# Mutating a nanobody against a Bacillota DUF370 protein

The surface covered by this nanobody, on a DUF370 domain-containing protein from Bacillota, took in a helix bearing both positive and negative charges, neighboring strands with exposed tyrosines, and loops with a mix of polar and hydrophobic side chains.

Target sequence: MLLHIGGDTVVRTGDIIGIFDMDTSTVGKATRDFLTKAEQQKRVQYVNYDLPKSYVLTKETVYISPLNVSTLIKRWK

Starting nanobody: DVQLVESGGGLVQPGGSLRLSCAASESNYFTGIGAWYRQGPGEQRELVAVILENGGTRYADSVKGRFTISRDNAKNMVYLLMSNLRPEDTAVYYCNRLALGPWGQGTQVTVSS

Residues are numbered sequentially along each chain, not by an antibody scheme. All structures and binding effects here came from computation rather than measurement.

At the start, the binder's CDR3 lay against the target's helix (Arg32, Leu35, Thr36, Glu39) and Tyr55. CDR1 reached Glu39 and Tyr46, CDR2 met Lys42, Tyr46, Tyr49 and Pro52, and the framework hydrogen-bonded to Met22 and Asp23. Each mutant was built on, and compared with, the best design so far, called the incumbent. Mutations always refer to the binder.

## R58F and Y59L

With R58F and Y59L in CDR2, computed binding went down. Arg58 had rested on the target's Tyr49 and hydrogen-bonded to its backbone, while the binder's Tyr59 only grazed Leu51. Phenylalanine cannot supply that bond, but the mutant had no reliable pose to show what changed.

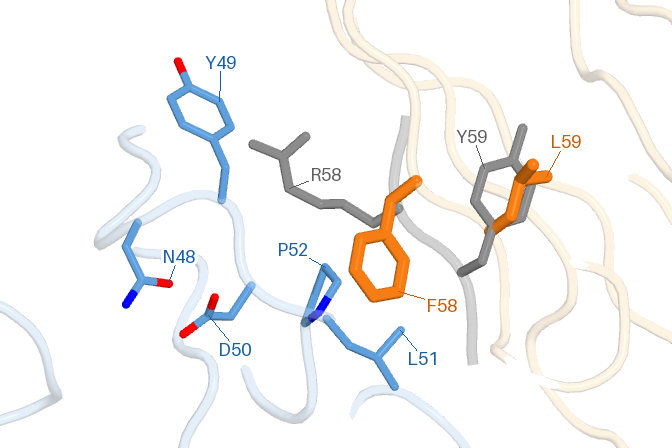
R58F and Y59L near the target's Tyr49 and Leu51, with old side chains in gray, new ones in orange and target residues in blue. In every panel, a dashed line is a polar contact in that particular model; the text counts only contacts that most of the models share.

## I33L, V50T and L98T

The set I33L, V50T and L98T was computed to be unfavorable. The original side chains had packed against the target's Glu39 and Tyr46, Pro52, and Tyr55, respectively. Polar threonines may have suited these contacts poorly, though the complex could not be modelled with confidence.

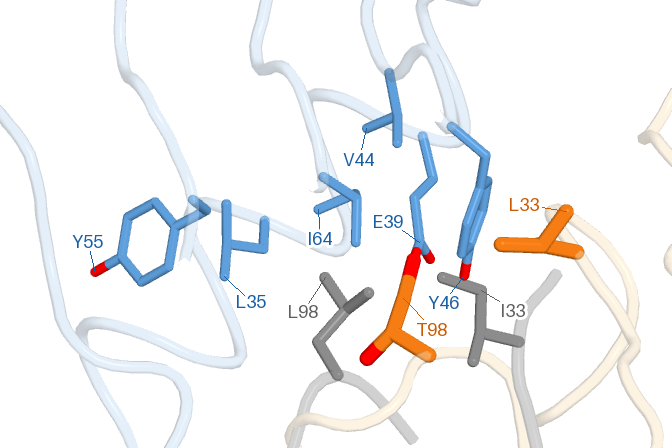
L98T and I33L beside the target's Glu39, Tyr46 and Tyr55.

## I33L, G56I, R58I and L98Y

Together, I33L, G56I, R58I and L98Y were predicted to boost binding, and this mutant became the incumbent. Tyr98 kept the backbone hydrogen bond to the target's Tyr55, extended its packing to Glu39 and Ile64, and hydrogen-bonded to Glu39. Tyrosine plausibly suited this spot by offering both a broad ring and a hydroxyl.

In CDR2, Ile56 met the target's Tyr49, where glycine had made no steady contact, and Ile58 traded arginine's hydrogen bond for packing on Leu51 as well as Tyr49. Leu33 kept only its backbone bond to Glu39. No single mutation could be given the credit.

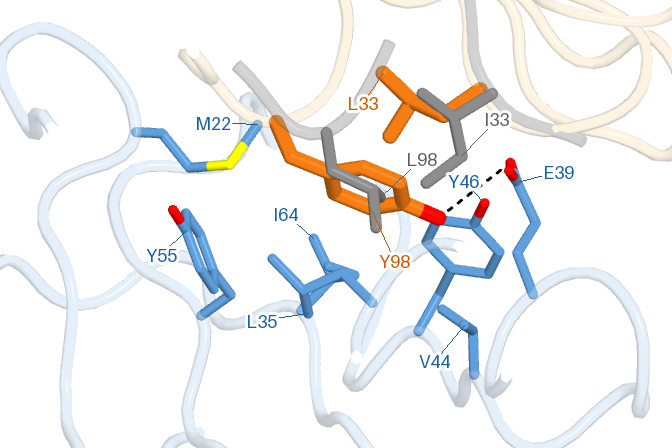
L98Y and I33L among the target's Glu39, Tyr46, Tyr55 and Ile64.

## G32V, I58E and Y98L

Combining G32V, I58E and Y98L was expected to reduce affinity sharply. No dependable pose emerged, but the mutations removed the ring and hydroxyl that had met the target's Glu39 and put a charge where Ile58 had touched Tyr49 and Leu51. The binder's Gly32 had only brushed Glu39.

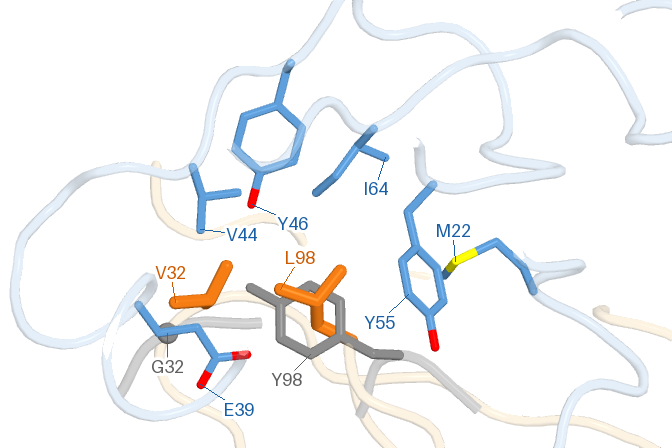
Y98L and G32V near the target's Glu39, Tyr55 and Ile64.

## G32A, V50P, I56E and G101T

Computed binding fell steeply with G32A, V50P, I56E and G101T. Val50 and Ile56 had packed on the target's Pro52 and Tyr49, and Gly101 had bonded to Arg32 through its backbone. Proline may have distorted the binder's strand, or glutamate may have sat badly against Tyr49; the structure was too uncertain to tell.

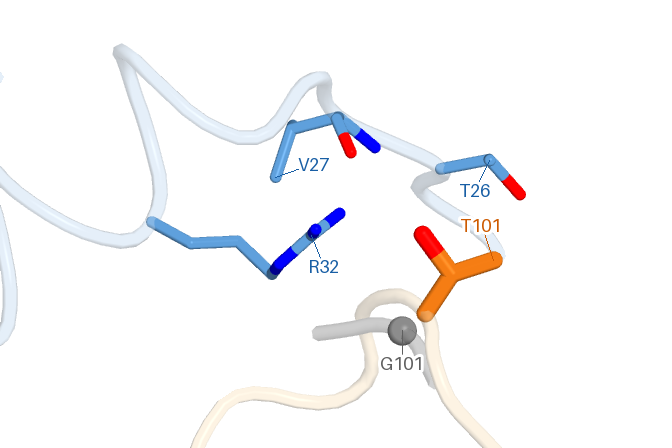
G101T laid onto the earlier design's pose, beside the target's Thr26, Val27 and Arg32.

## E53Q and G101E

E53Q and G101E were predicted to boost binding greatly, making this the new incumbent. Gln53 gave up glutamate's salt bridge to the target's Lys42, but hydrogen-bonded to the backbone of Glu39 and, through its own backbone, to Tyr46. Unlike a carboxylate, its amide can donate a hydrogen bond.

Glu101 kept the backbone bond to Arg32, packed on the target's Thr26 and Val27, and paired backbones with Val27. The binder's Tyr29 also settled against Arg32. The gain may have come from a closer fit at either site or both.

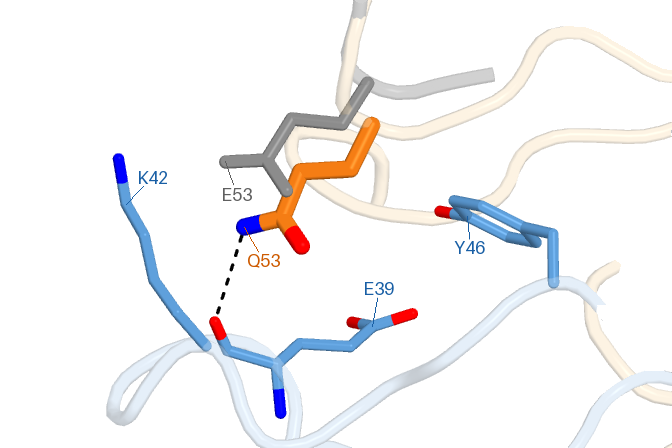
E53Q with the target's Glu39, Lys42 and Tyr46.

## L33I, G34P, I56G and Y98G

The mutations L33I, G34P, I56G and Y98G were computed to be highly unfavorable. In the incumbent, Tyr98 touched the target's Met22, Leu35, Glu39, Tyr55 and Ile64, and Ile56 touched Tyr49. Glycines probably left both sites unfilled, and proline may have strained CDR1, although no trustworthy pose was available to confirm this.

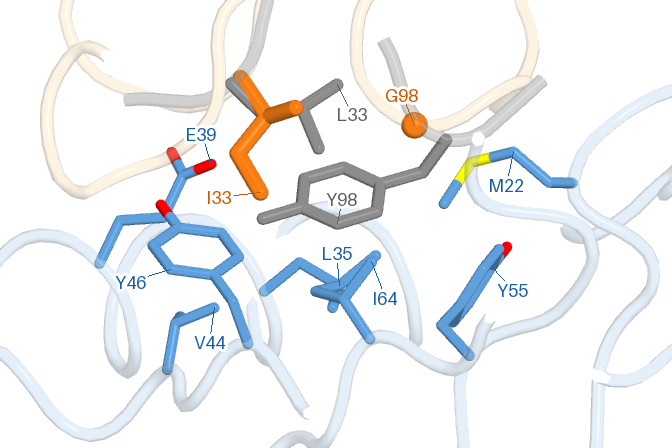
Y98G and L33I laid onto the earlier design's pose, near the target's Met22, Leu35, Glu39 and Tyr55.

## I56L and L100F

With I56L and L100F, computed binding dropped a long way, and the mutant's placement was uncertain. Ile56 had lain on the target's Tyr49, and Leu100 against Arg32 and Leu35. Both replacements were still hydrophobic, so shape was the likelier problem, perhaps a ring too bulky to fit beside the helix.

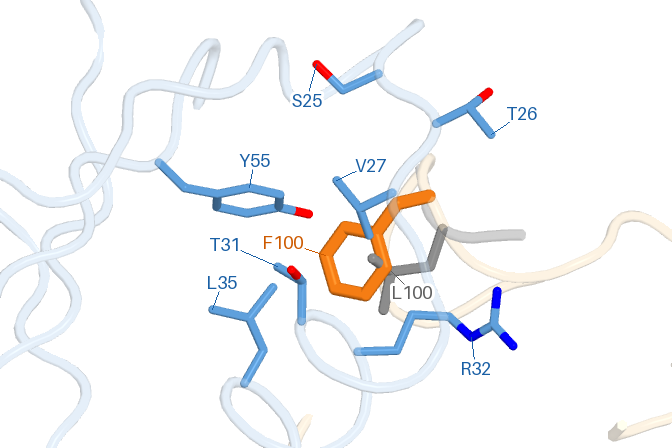
L100F beside the target's Val27, Arg32 and Leu35.

## L52F and Q53I

L52F and Q53I were expected to reduce affinity substantially. The binder's Phe52 kept leucine's contacts with the target's Tyr46 and Tyr49 and added Pro52. Ile53 packed on Tyr46 but lost the hydrogen bond to the Glu39 backbone. Extra packing may not have repaid the loss of that polar contact.

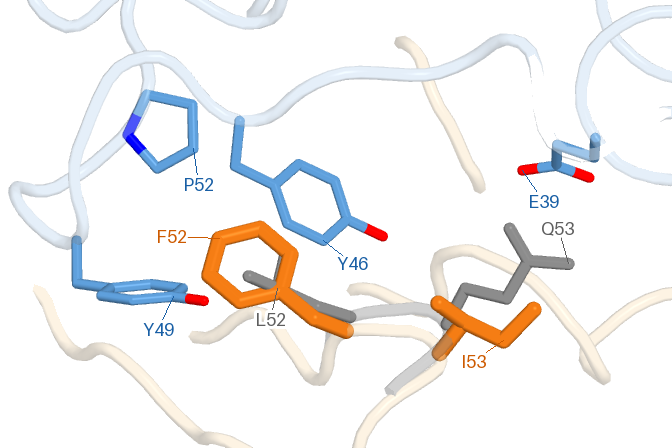
L52F and Q53I with the target's Glu39, Tyr46, Tyr49 and Pro52.

## N54S, I58R, Y98W and A99L

Introducing N54S, I58R, Y98W and A99L was predicted to diminish binding severely. Asn54 had hydrogen-bonded to the target's Tyr49, Ile58 had covered Tyr49 to Leu51, and Ala99 had sat against Asp23 and Ser25. Tryptophan and leucine may have crowded CDR3, but without a credible pose this remained conjecture.

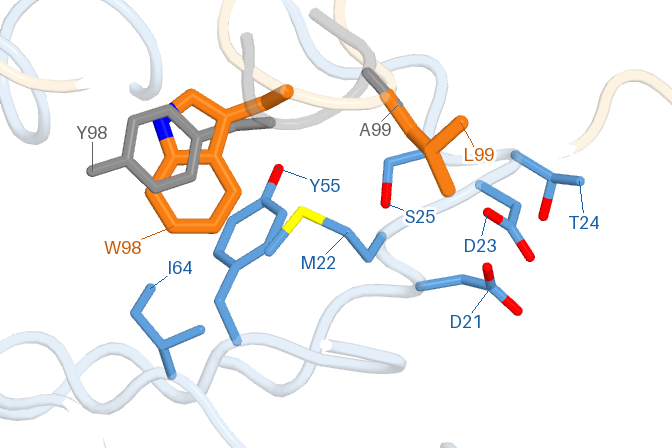
Y98W and A99L laid onto the earlier design's pose, near the target's Asp23, Ser25 and Tyr55.

## L52I and I58F

The pair L52I and I58F was computed to be strongly unfavorable. Ile52 kept contact with the target's Tyr46 but lost Tyr49, while Phe58 held Tyr49 and Leu51 and exchanged Asp50 for Pro52. The binder's Gln53 also lost its backbone bond to Tyr46. The larger ring may have shifted CDR2, though these modest changes did not clearly explain so large a drop.

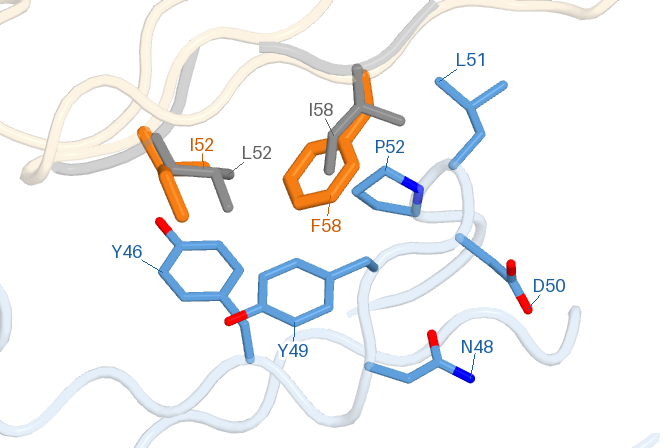
I58F and L52I along the target's Tyr46, Tyr49, Leu51 and Pro52.

## G34V, L52I and L100S

Computed binding went up with G34V, L52I and L100S, and the mutant took over as incumbent. Ile52 touched both Tyr46 and Tyr49 of the target this time, suggesting that isoleucine alone had not caused the preceding drop. Ser100 stayed against Arg32 but no longer reached Leu35, and Val34, like the glycine before it, made no steady target contact.

Elsewhere, the binder's Leu33, Leu47 and Ile58 gained packing on Tyr46, Met22 and Pro52, respectively, while Tyr98 lost Ile64 and Gln53 lost its bond to Tyr46. The benefit may have been indirect, through a resettling of the interface.

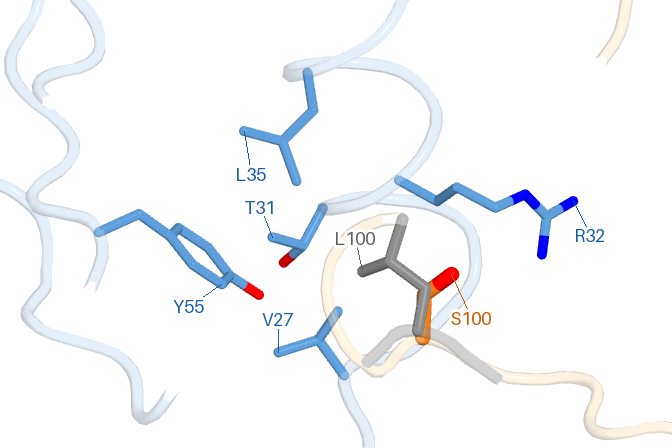
L100S near the target's Val27, Arg32 and Leu35.

## G32P, I58K, Y59F and R97V

G32P, I58K, Y59F and R97V were predicted to diminish binding markedly. Val97 lost arginine's salt bridge to the target's Glu39 and hydrogen bond to Thr36, and the binder's Leu33 lost its bond to Glu39. Pro32 gained packing on Glu39, Lys58 added a hydrogen bond to the Tyr49 backbone, and Phe59 stayed peripheral. The lost bonds to the helix probably outweighed these additions.

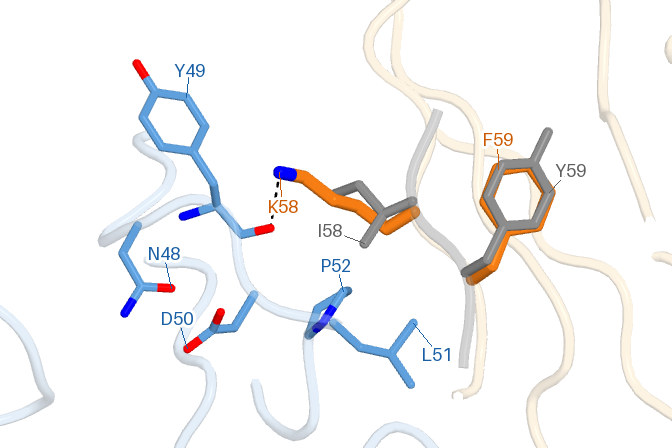
I58K and Y59F beside the target's Tyr49, Leu51 and Pro52.

## L33Y, Y98M and E101Y

For L33Y, Y98M and E101Y, expected affinity was much reduced. Met98 still packed on the target's Met22, Leu35 and Tyr55 but lost the hydrogen bonds to Glu39 and Tyr55. Tyr101 left Thr26 and Val27 to bond with Arg32 and Thr36 on the helix. Tyr33 added packing on Met22 and Pro52, while the binder's Leu47 lost hold of Met22 and Asp23. The new rings appeared to gain contacts at the expense of established ones.

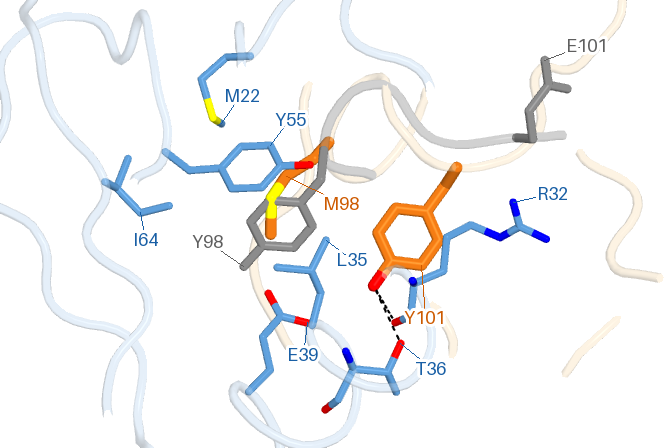
Y98M and E101Y with the target's Arg32, Thr36, Glu39 and Tyr55.

## R97K, S100T, E101R and P102G

Making R97K, S100T, E101R and P102G in CDR3 sent computed binding far down. Lys97 preserved the salt bridge to the target's Glu39 but not the bond to Thr36. Arg101 lost the backbone bonds to Val27 and Arg32 and put a positive charge beside Arg32, probably causing repulsion. Thr100 only skimmed the nearby target loop, and Gly102 made no steady contact.

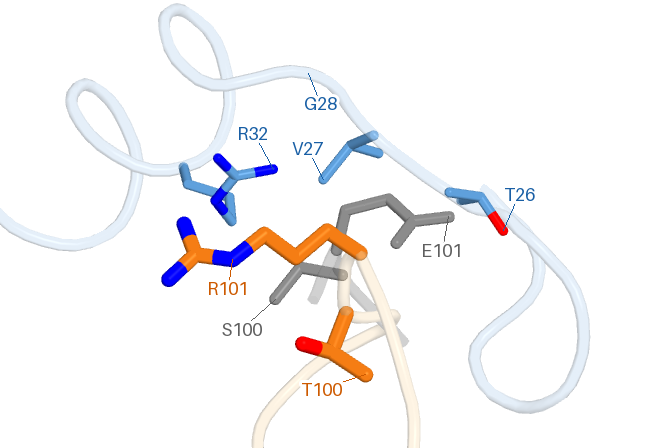
E101R and S100T near the target's Thr26, Val27 and Arg32.

## L33K, V50L, Y59P and A99I

The combination L33K, V50L, Y59P and A99I was computed to be very unfavorable and gave no convincing pose. Leu33 and Val50 had packed on the target's Tyr46 and Pro52, and Ala99 had paired backbones with Val27. Added charge or bulk could have disturbed these contacts, and proline could have distorted CDR2.

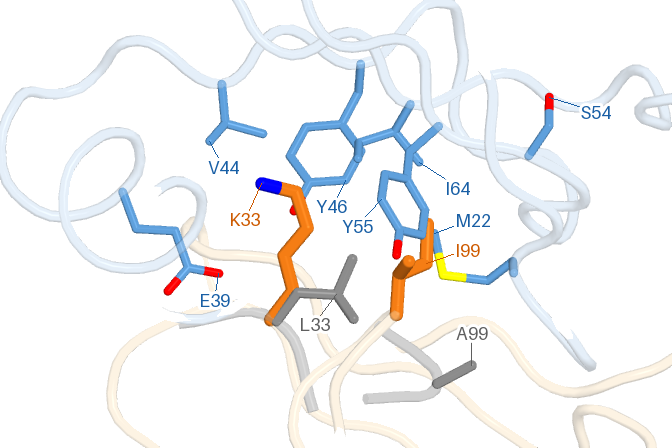
A99I and L33K laid onto the earlier design's pose, near the target's Met22, Glu39, Tyr46 and Tyr55.

## Y29E and R97Q

Y29E and R97Q were expected to reduce affinity considerably. Glu29 lost tyrosine's packing on the target's Arg32 and formed no salt bridge in its place. Gln97 lost the bonds to Thr36 and Glu39, and the binder's Asp1 lost its salt bridge to Arg32. Removing the like charge of Arg97 from beside Arg32 apparently did not compensate.

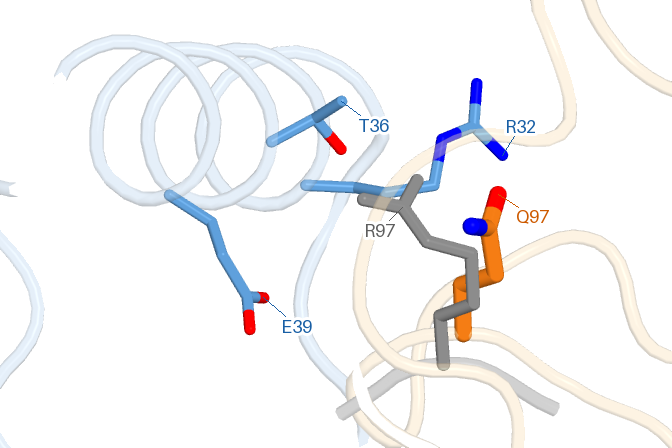
R97Q with the target's Arg32, Thr36 and Glu39.

## The final design and the target's preferences

The best design overall carried I33L, G34V, L52I, E53Q, G56I, R58I, L98Y, L100S and G101E. Its interface was confidently modelled, and its predicted binding was far stronger than that of the starting nanobody.

Final nanobody: DVQLVESGGGLVQPGGSLRLSCAASESNYFTGLVAWYRQGPGEQRELVAVIIQNGITIYADSVKGRFTISRDNAKNMVYLLMSNLRPEDTAVYYCNRYASEPWGQGTQVTVSS

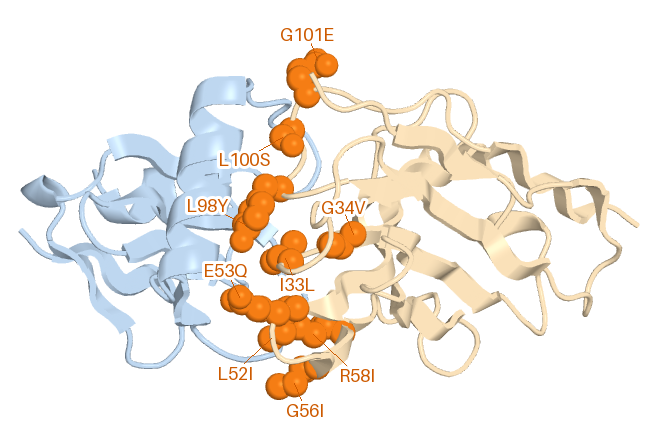
The whole final complex, with the target in pale blue, the binder in pale orange and side chains that differ from the start as orange spheres.

Because mutations came in groups, the preferences at individual positions remained inferences. At the target's helix, the predictions favored the binder's Arg97 bonding to Thr36 and Glu39, Tyr98 packing against Met22, Leu35 and Tyr55 while bonding to Glu39, and a neutral amide at 53 facing the Glu39 backbone. Near Val27 and Arg32, they favored small residues at binder positions 99 and 100, glutamate at 101 and tyrosine at 29.

Over the target's Tyr46, Tyr49, Leu51 and Pro52, the predictions favored aliphatic side chains: Leu33, Val50, and isoleucines at 52, 56 and 58. They ran against designs that put charges or larger rings on this patch, replaced Arg97 or Tyr98, introduced prolines into CDR1 or CDR2, or set an arginine at 101 beside the target's Arg32.